Researcher: This site on HypA, a hydrogenase maturation factor from the Asgard group, mixes greasy side chains with charges and exposed backbone, largely on loops. How can a minibinder cover the former while satisfying the latter?

The target is: MHEYSLASAIVEQVKKIAQEHNASKVKTITVSADPYEMVIPDLLKEAYGIITDELELFKDSKLELLILPAEIICIDCDHKGEPSIDGDDEFAYNFRCAKCGSRDTHLNIRHLTIETVDLEIPE

The starting binder is: QLDLDWDDVRVEYDDDNDRYRLRHEDDDDYQLYGMPDDDEGTYRGLAIDEDQEVWYFYFRVDDDNRLEFLYEQ

Structure prediction before any mutation:
């Protein structure tokens, strides 16, 4: 399952961060992803719960997912922003640049990123 | 909630993004993509409306590369 692999990677990375800070507990992890990463929030949270169920470091912790707005990069004018959808172009596979109308764009898919890790540090 | 005539949706592979492009024959108000699910022959779908709201659903693909809607997540 896509979400299980992502949740596993998140937990492993947060373990490293917690060890580096000598943390006793993880409180909240905030992650972000592009919509085209196709990360389903409820499934990610479910996988996270299964992976962390037996881990004392993560006891009572929360995982929060932020879905970012979609983004393209225009090759013709270097505009980076939300795509424009053309109503008459039923065969286009690429989004148009909202600034110049170019079809020479690519999706800027922002992979899942750990934004913040809220830790409890003893003493 | 999604309000699409699912019978008008075609499925094509988007090699550039390693995703399945879902193209509605008449309605361009949604950005539509799909990818294989863990269950063989089932796909998960993504729809993004003009307000950037994200909708998830599951579907199959018939012999004519048409979308067979299963359910909304």
């Amino acid at each position: 399952m896509h979400e299980y692999s992502l949740a596993s990677a998140i937990v492993e990375q947060v373990k490293k961060i917690a060890q580096e800070h000598n943390a006793s507990k993880v409180k909240t992890i905030t992650v972000s992803a592009d919509p085209y990463e196709m990360v389903i929030p409820d499934l990610l949270k479910e996988a996270y719960g299964i992976i962390t169920d037996e881990l004392e470091l993560f006891k009572d912790s929360k995982l929060e997912l932020l879905i970012l707005p979609a983004e393209i990069i225009c090759i013709d004018c270097d505009h980076k922003g939300e795509p424009s959808i053309d109503g008459d172009d039923e065969f286009a596979y690429n989004f148009r640049c909202a600034k110049c109308g170019s079809r020479d764009t690519h999706l800027n898919i922002r992979h899942l990123t750990i934004e913040t890790v809220d830790l409890e540090i003893p003493e | 909630q999604l309000d699409l005539d699912w019978d008008d949706v075609r499925v094509e592979y988007d090699d550039d993004n390693d995703r399945y492009r879902l193209r509605h024959e008449d309605d361009d108000d949604y950005q539509l993509y799909g990818m294989p699910d863990d269950d063989e022959g089932t796909y998960r779908g993504l729809a993004i409306d003009e307000d950037q709201e994200v909708w998830y659903f599951y579907f199959r693909v018939d012999d004519d590369n048409r979308l067979e809607f299963l359910y909304e997540q």

Modeller: All structures and outcomes here come from computation, with no affinity measured. Each variant mutates the binder and is compared with the reference, the best design so far.

Researcher: What happens with aspartate 28 to isoleucine and tyrosine 56 to leucine?

Modeller: Predicted affinity decreases sharply. Originally, Asp28 touches target Gly87, while Tyr56 hydrogen-bonds to the target's Val39 backbone and covers its Ile40 and Pro41. Leucine cannot make that bond, but the variant has no reliable placement to inspect.

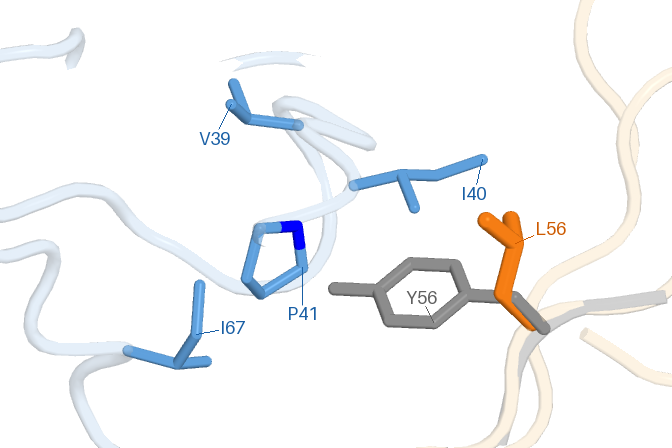
Tyrosine 56 to leucine, overlaid on the reference pose, with the old side chain gray, the new orange, and target Val39, Ile40 and Pro41 blue. In every panel, a dashed line is a polar contact in that particular model; a bond that most other predictions lack is treated as absent in the text.

Researcher: And arginine 44 to leucine with glutamine 52 to asparagine?

Modeller: It is far inferior by the score. Its docking is uncertain, though leucine cannot replace Arg44's salt bridge to target Glu3. Gln52 initially only grazes the target.

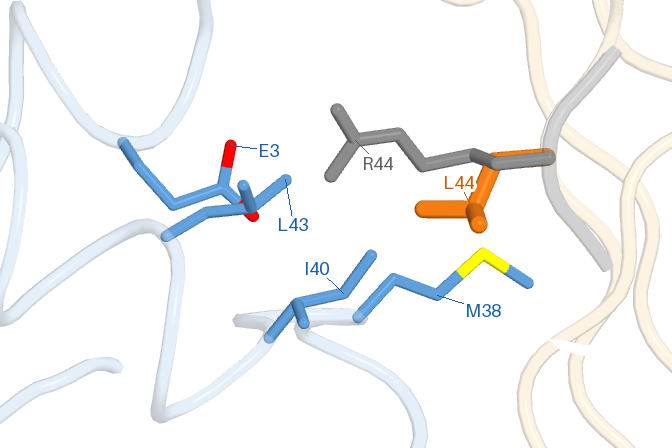
Arginine 44 to leucine, overlaid on the reference pose near target Glu3 and Met38.

Researcher: Glutamate 25 to histidine and aspartate 28 to valine?

Modeller: The pair badly underperforms in silico. No dependable complex emerges, which the sparse original contacts of these loop residues do not explain.

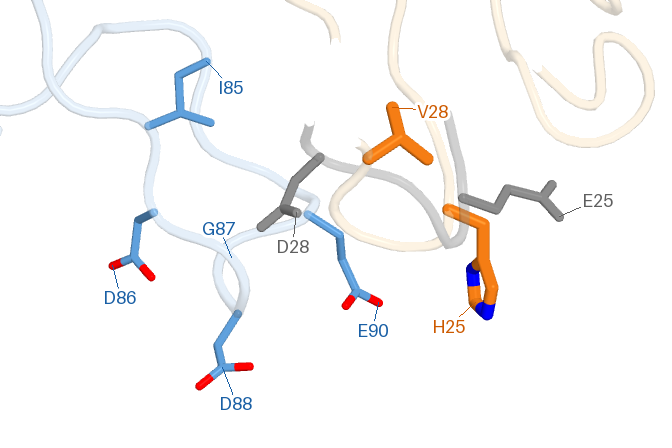
Glutamate 25 to histidine and aspartate 28 to valine, overlaid on the reference pose near target Gly87 and Glu90.

Researcher: What about asparagine 17 to isoleucine and glutamine 73 to phenylalanine?

Modeller: Predicted affinity increases, and both carry forward. Ile17 keeps its loop against target Leu107, while Phe73 extends contact from target Ile40 to Leu43. Matching nonpolar surfaces probably helps.

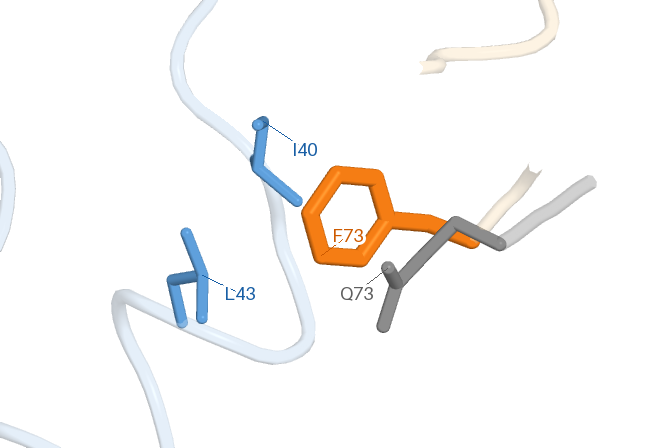
Glutamine 73 to phenylalanine beside target Ile40 and Leu43.

Researcher: Isoleucine 48 to leucine with aspartate 49 to asparagine?

Modeller: This is superior by the score and becomes the reference. Leu48 reaches target Pro35 as well as Tyr36, perhaps because its branching fits better. Its strand neighbour Asn49 merely brushes target Ile85, while binder Gln52 settles against target Pro69 and Ala70.

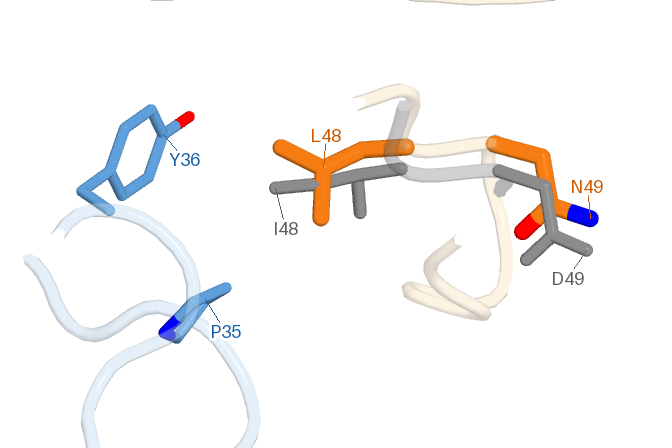
Isoleucine 48 to leucine and aspartate 49 to asparagine, with target Pro35 and Tyr36.

Researcher: Leucine 4 to tryptophan and glutamate 50 to lysine?

Modeller: The variant underperforms in silico. Neither loop position engages firmly before or after. Binder Tyr56 loses a hydrogen bond to the target's Pro35 backbone, so the cost may be indirect.

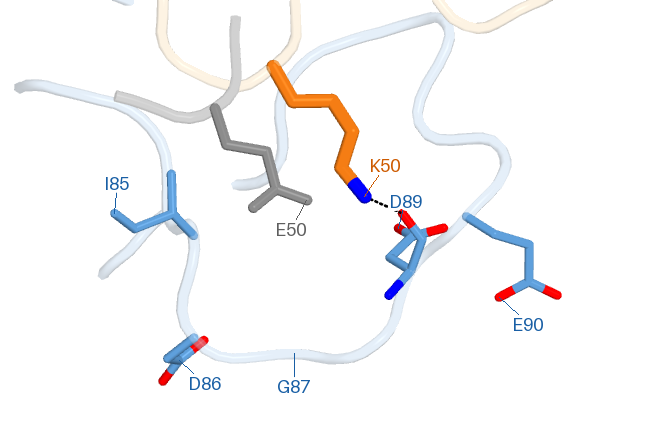
Glutamate 50 to lysine near target Ile85 and Asp89.

Researcher: How about glutamine 31 to glutamate, tyrosine 33 to phenylalanine, phenylalanine 69 to leucine and phenylalanine 73 to glutamine?

Modeller: Predicted affinity decreases greatly. Glu31 gains a bond to the target's Asn94 backbone, but Phe33 leaves target Tyr36 for other hydrophobic partners, and Gln73 releases target Ile40 and Leu43. Position 69 stays out of contact. The lost packing may outweigh the gains.

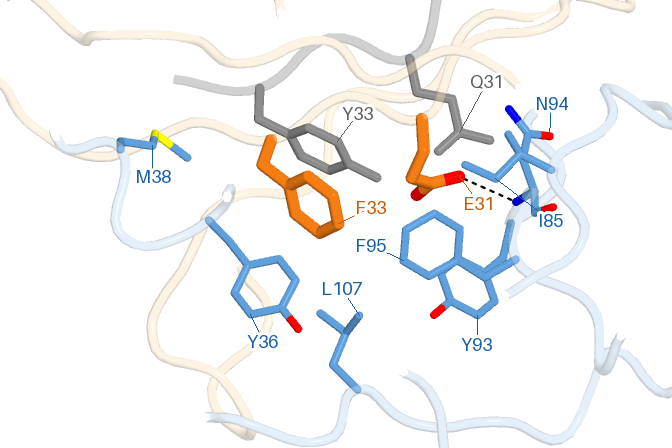
Glutamine 31 to glutamate and tyrosine 33 to phenylalanine among target Tyr36, Asn94 and Phe95.

Researcher: Arginine 19 to isoleucine, histidine 24 to alanine, glutamate 50 to proline and glutamine 52 to asparagine?

Modeller: By the score, that is far inferior. Ile19 cannot keep arginine's bond to the target's Tyr36 backbone, and the shorter Asn52 loses the bond to target Ala70. These losses plausibly matter most, since positions 24 and 50 have little contact to lose.

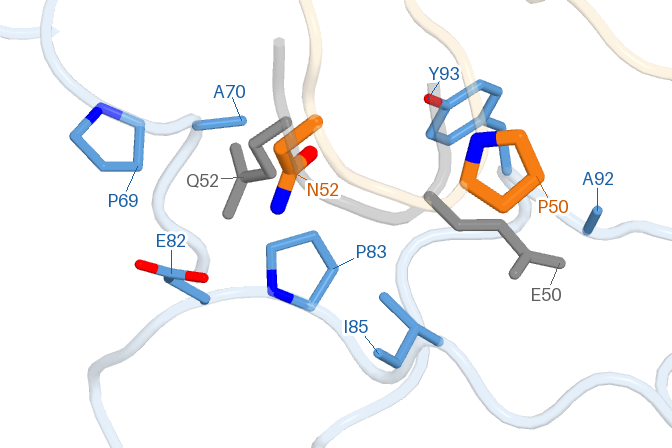
Glutamine 52 to asparagine and glutamate 50 to proline near target Pro69, Ala70 and Ile85.

Researcher: Tyrosine 33 to leucine together with tyrosine 56 to leucine?

Modeller: Predicted affinity decreases. Leu33 still meets target Tyr36, but Leu56 gives up a backbone hydrogen bond and contact with target Pro41 and Ile67. That strand position seems to need tyrosine's reach and hydroxyl.

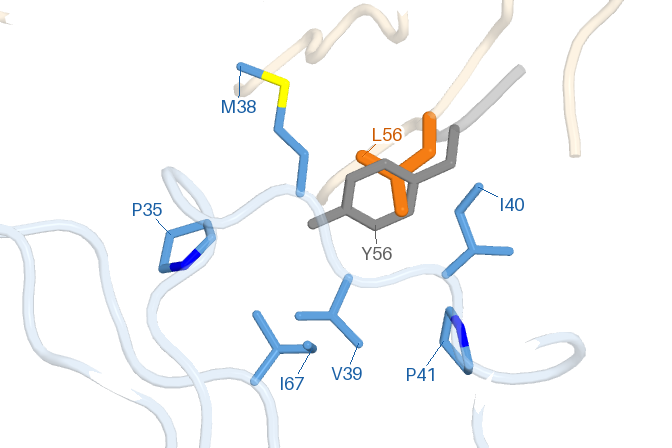
Tyrosine 56 to leucine beside target Pro35, Pro41 and Ile67.

Researcher: Glycine 34 to isoleucine and aspartate 38 to phenylalanine?

Modeller: This underperforms heavily in silico. Gly34 skims target Met38, and Asp38 the target's amino terminus. Their bulky replacements hold no contact and the binder docks differently, possibly for lack of room.

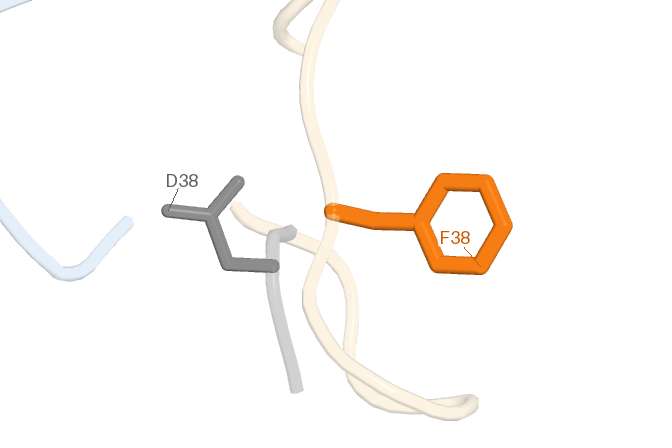
Aspartate 38 to phenylalanine, with the reference overlaid on the new pose and no target residue close enough to draw.

Researcher: What of alanine 47 to phenylalanine, glutamate 50 to lysine, valine 54 to arginine and phenylalanine 73 to glutamine?

Modeller: It outperforms the reference in silico, and all four carry forward. In a shifted pose, Phe47 reaches from its strand to target Phe91 and Tyr93, which alanine misses. Lys50 now rests on target Ile85 and bonds to the target's Gly87 backbone. Arg54 retains target Ile67, while Gln73 keeps only target Ile40. Aromatic packing is an attractive explanation, though no mutation is isolated.

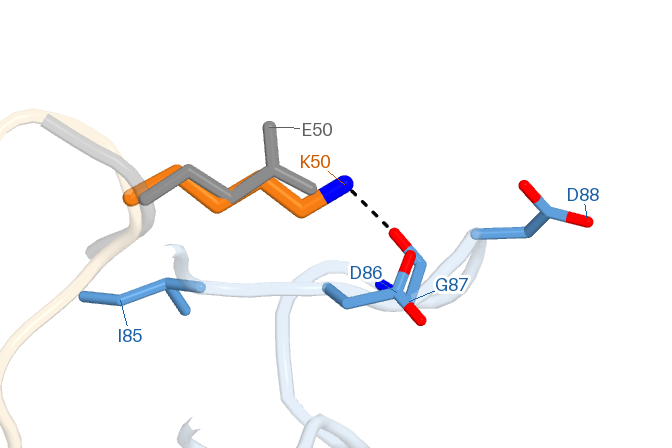
Glutamate 50 to lysine beside target Ile85 and Gly87.

Researcher: Aspartate 3 to proline and leucine 4 to valine?

Modeller: Predicted affinity is essentially unchanged, so the reference stays. Val4 lets go of target Phe91, but binder Pro3 and Trp55 take it up, apparently compensating.

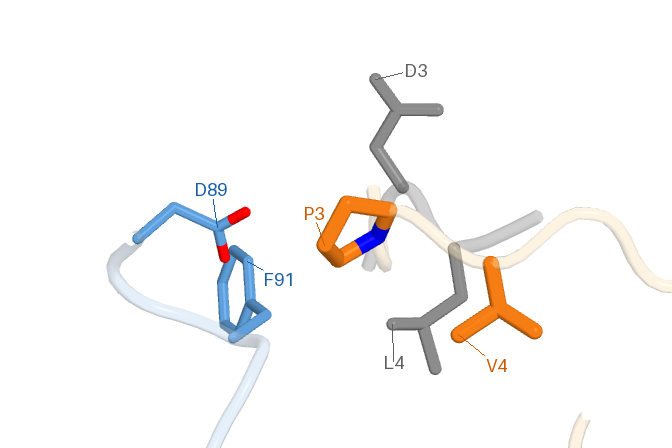
Aspartate 3 to proline and leucine 4 to valine near target Phe91, with the reference overlaid on the new pose.

Researcher: Phenylalanine 47 to alanine with glutamine 52 to asparagine?

Modeller: The result is far inferior by the score. Ala47 abandons target Phe91 and Tyr93, Asn52 loses the bond to target Ala70, and the pose moves. Either shortening could be responsible.

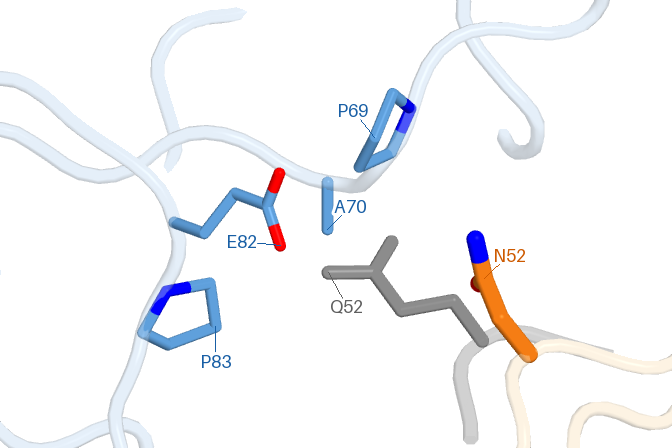
Glutamine 52 to asparagine near target Pro69 and Ala70.

Researcher: Leucine 46 to valine and leucine 48 to tyrosine?

Modeller: Predicted affinity decreases steeply. The smaller Val46 loses target Pro35, while the larger Tyr48 trades target Tyr36 for Pro35. Binder Tyr56 also loses its bond to target Val39. Shape seems to matter along this strand as much as greasiness.

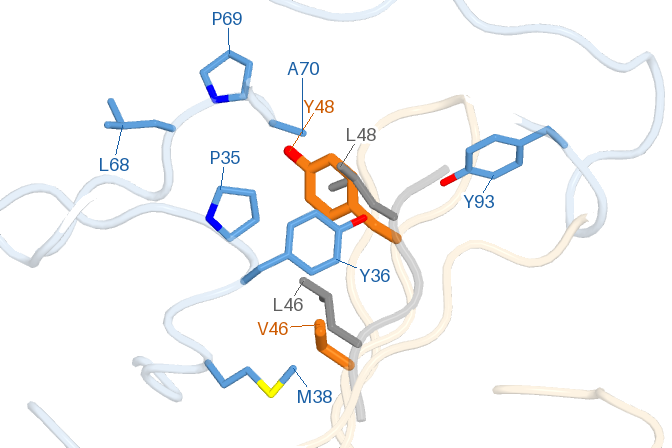
Leucine 46 to valine and leucine 48 to tyrosine, with target Pro35, Tyr36 and Met38.

Researcher: And leucine 2 to lysine with tyrosine 58 to leucine?

Modeller: In silico, it underperforms by a wide margin. Binder Lys2 and Leu4 both come off target Phe91, a ring that probably prefers nonpolar cover. Leu58 meets target Ile40 more fully than tyrosine does, but binder Tyr56 loses its bond to target Val39.

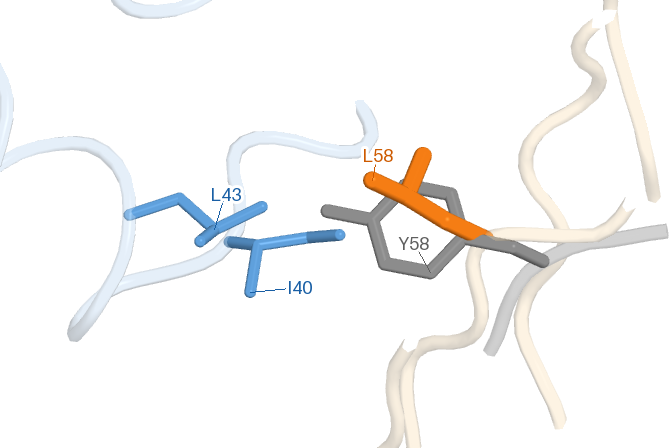
Tyrosine 58 to leucine near target Ile40 and Leu43, with the reference overlaid on the new pose.

Researcher: Isoleucine 17 to proline, tyrosine 33 to phenylalanine, methionine 35 to arginine and lysine 50 to aspartate?

Modeller: That is greatly inferior by the score. Arg35 gains a salt bridge to target Glu37, but as the pose shifts, Pro17 loses target Ile109, Phe33 leaves target Tyr36 and Leu107, and Asp50 releases target Ile85 and Gly87. The new charge pair seemingly cannot repay those losses.

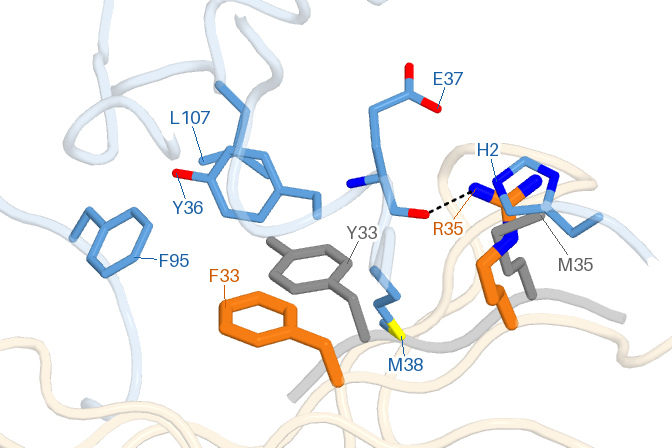
Methionine 35 to arginine and tyrosine 33 to phenylalanine among target Tyr36, Glu37 and Phe95.

Researcher: Leucine 2 to lysine, aspartate 29 to arginine, methionine 35 to tyrosine and tyrosine 56 to histidine?

Modeller: Predicted affinity decreases. Reversing the charge at loop position 29 removes a salt bridge to target Arg103. Lys2 only grazes target Phe91, and His56 loses target Val39 and Pro41, whereas Tyr35 keeps methionine's partners. Any of these losses could contribute.

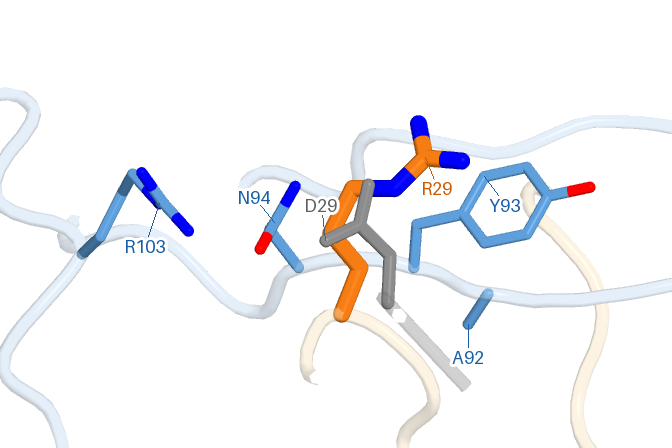
Aspartate 29 to arginine near target Tyr93 and Arg103.

Researcher: Which design is best overall?

Modeller: The one carrying Ile17, Phe47, Leu48, Asn49, Lys50 and Arg54, with Gln73 restored. It is far superior to the start by the score, and its modelled interface is confident.

Its sequence is: QLDLDWDDVRVEYDDDIDRYRLRHEDDDDYQLYGMPDDDEGTYRGLFLNKDQERWYFYFRVDDDNRLEFLYEQ

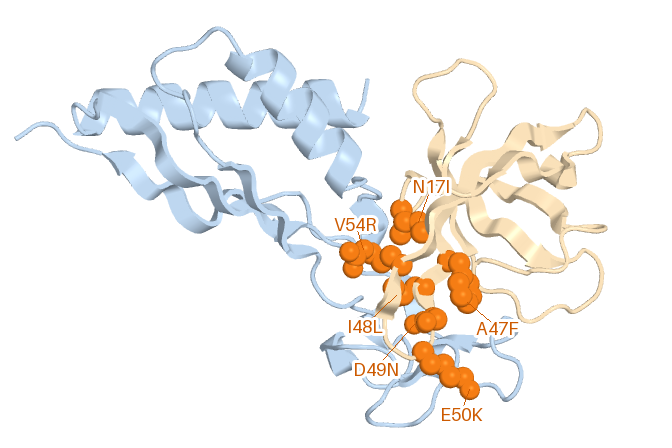
The whole final complex, with the target pale blue, the binder pale orange and side chains that differ from the start as orange spheres.

Researcher: So what does this target want from a binder?

Modeller: The predictions favor fitted hydrophobic strands: leucines at 46 and 48 and tyrosine at 33 around target Tyr36, and an aromatic ring at 47 against target Phe91 and Tyr93. Nonpolar loop residues at 2 and 17 extend that cover.

They also favor polar side chains long enough to reach the target's backbone, namely Arg19, Lys50, Gln52 and Tyr56, plus salt bridges from Arg44 to target Glu3 and from Asp29 to target Arg103. Because the mutations come in groups, each preference is an inference, and Lys50 engages in only one of the variants that introduce it. The predictions discourage shortening Gln52, replacing Tyr33 or Tyr56, resizing the leucine pair, putting lysine at 2, making 28 hydrophobic, or adding bulk at 34 and 38.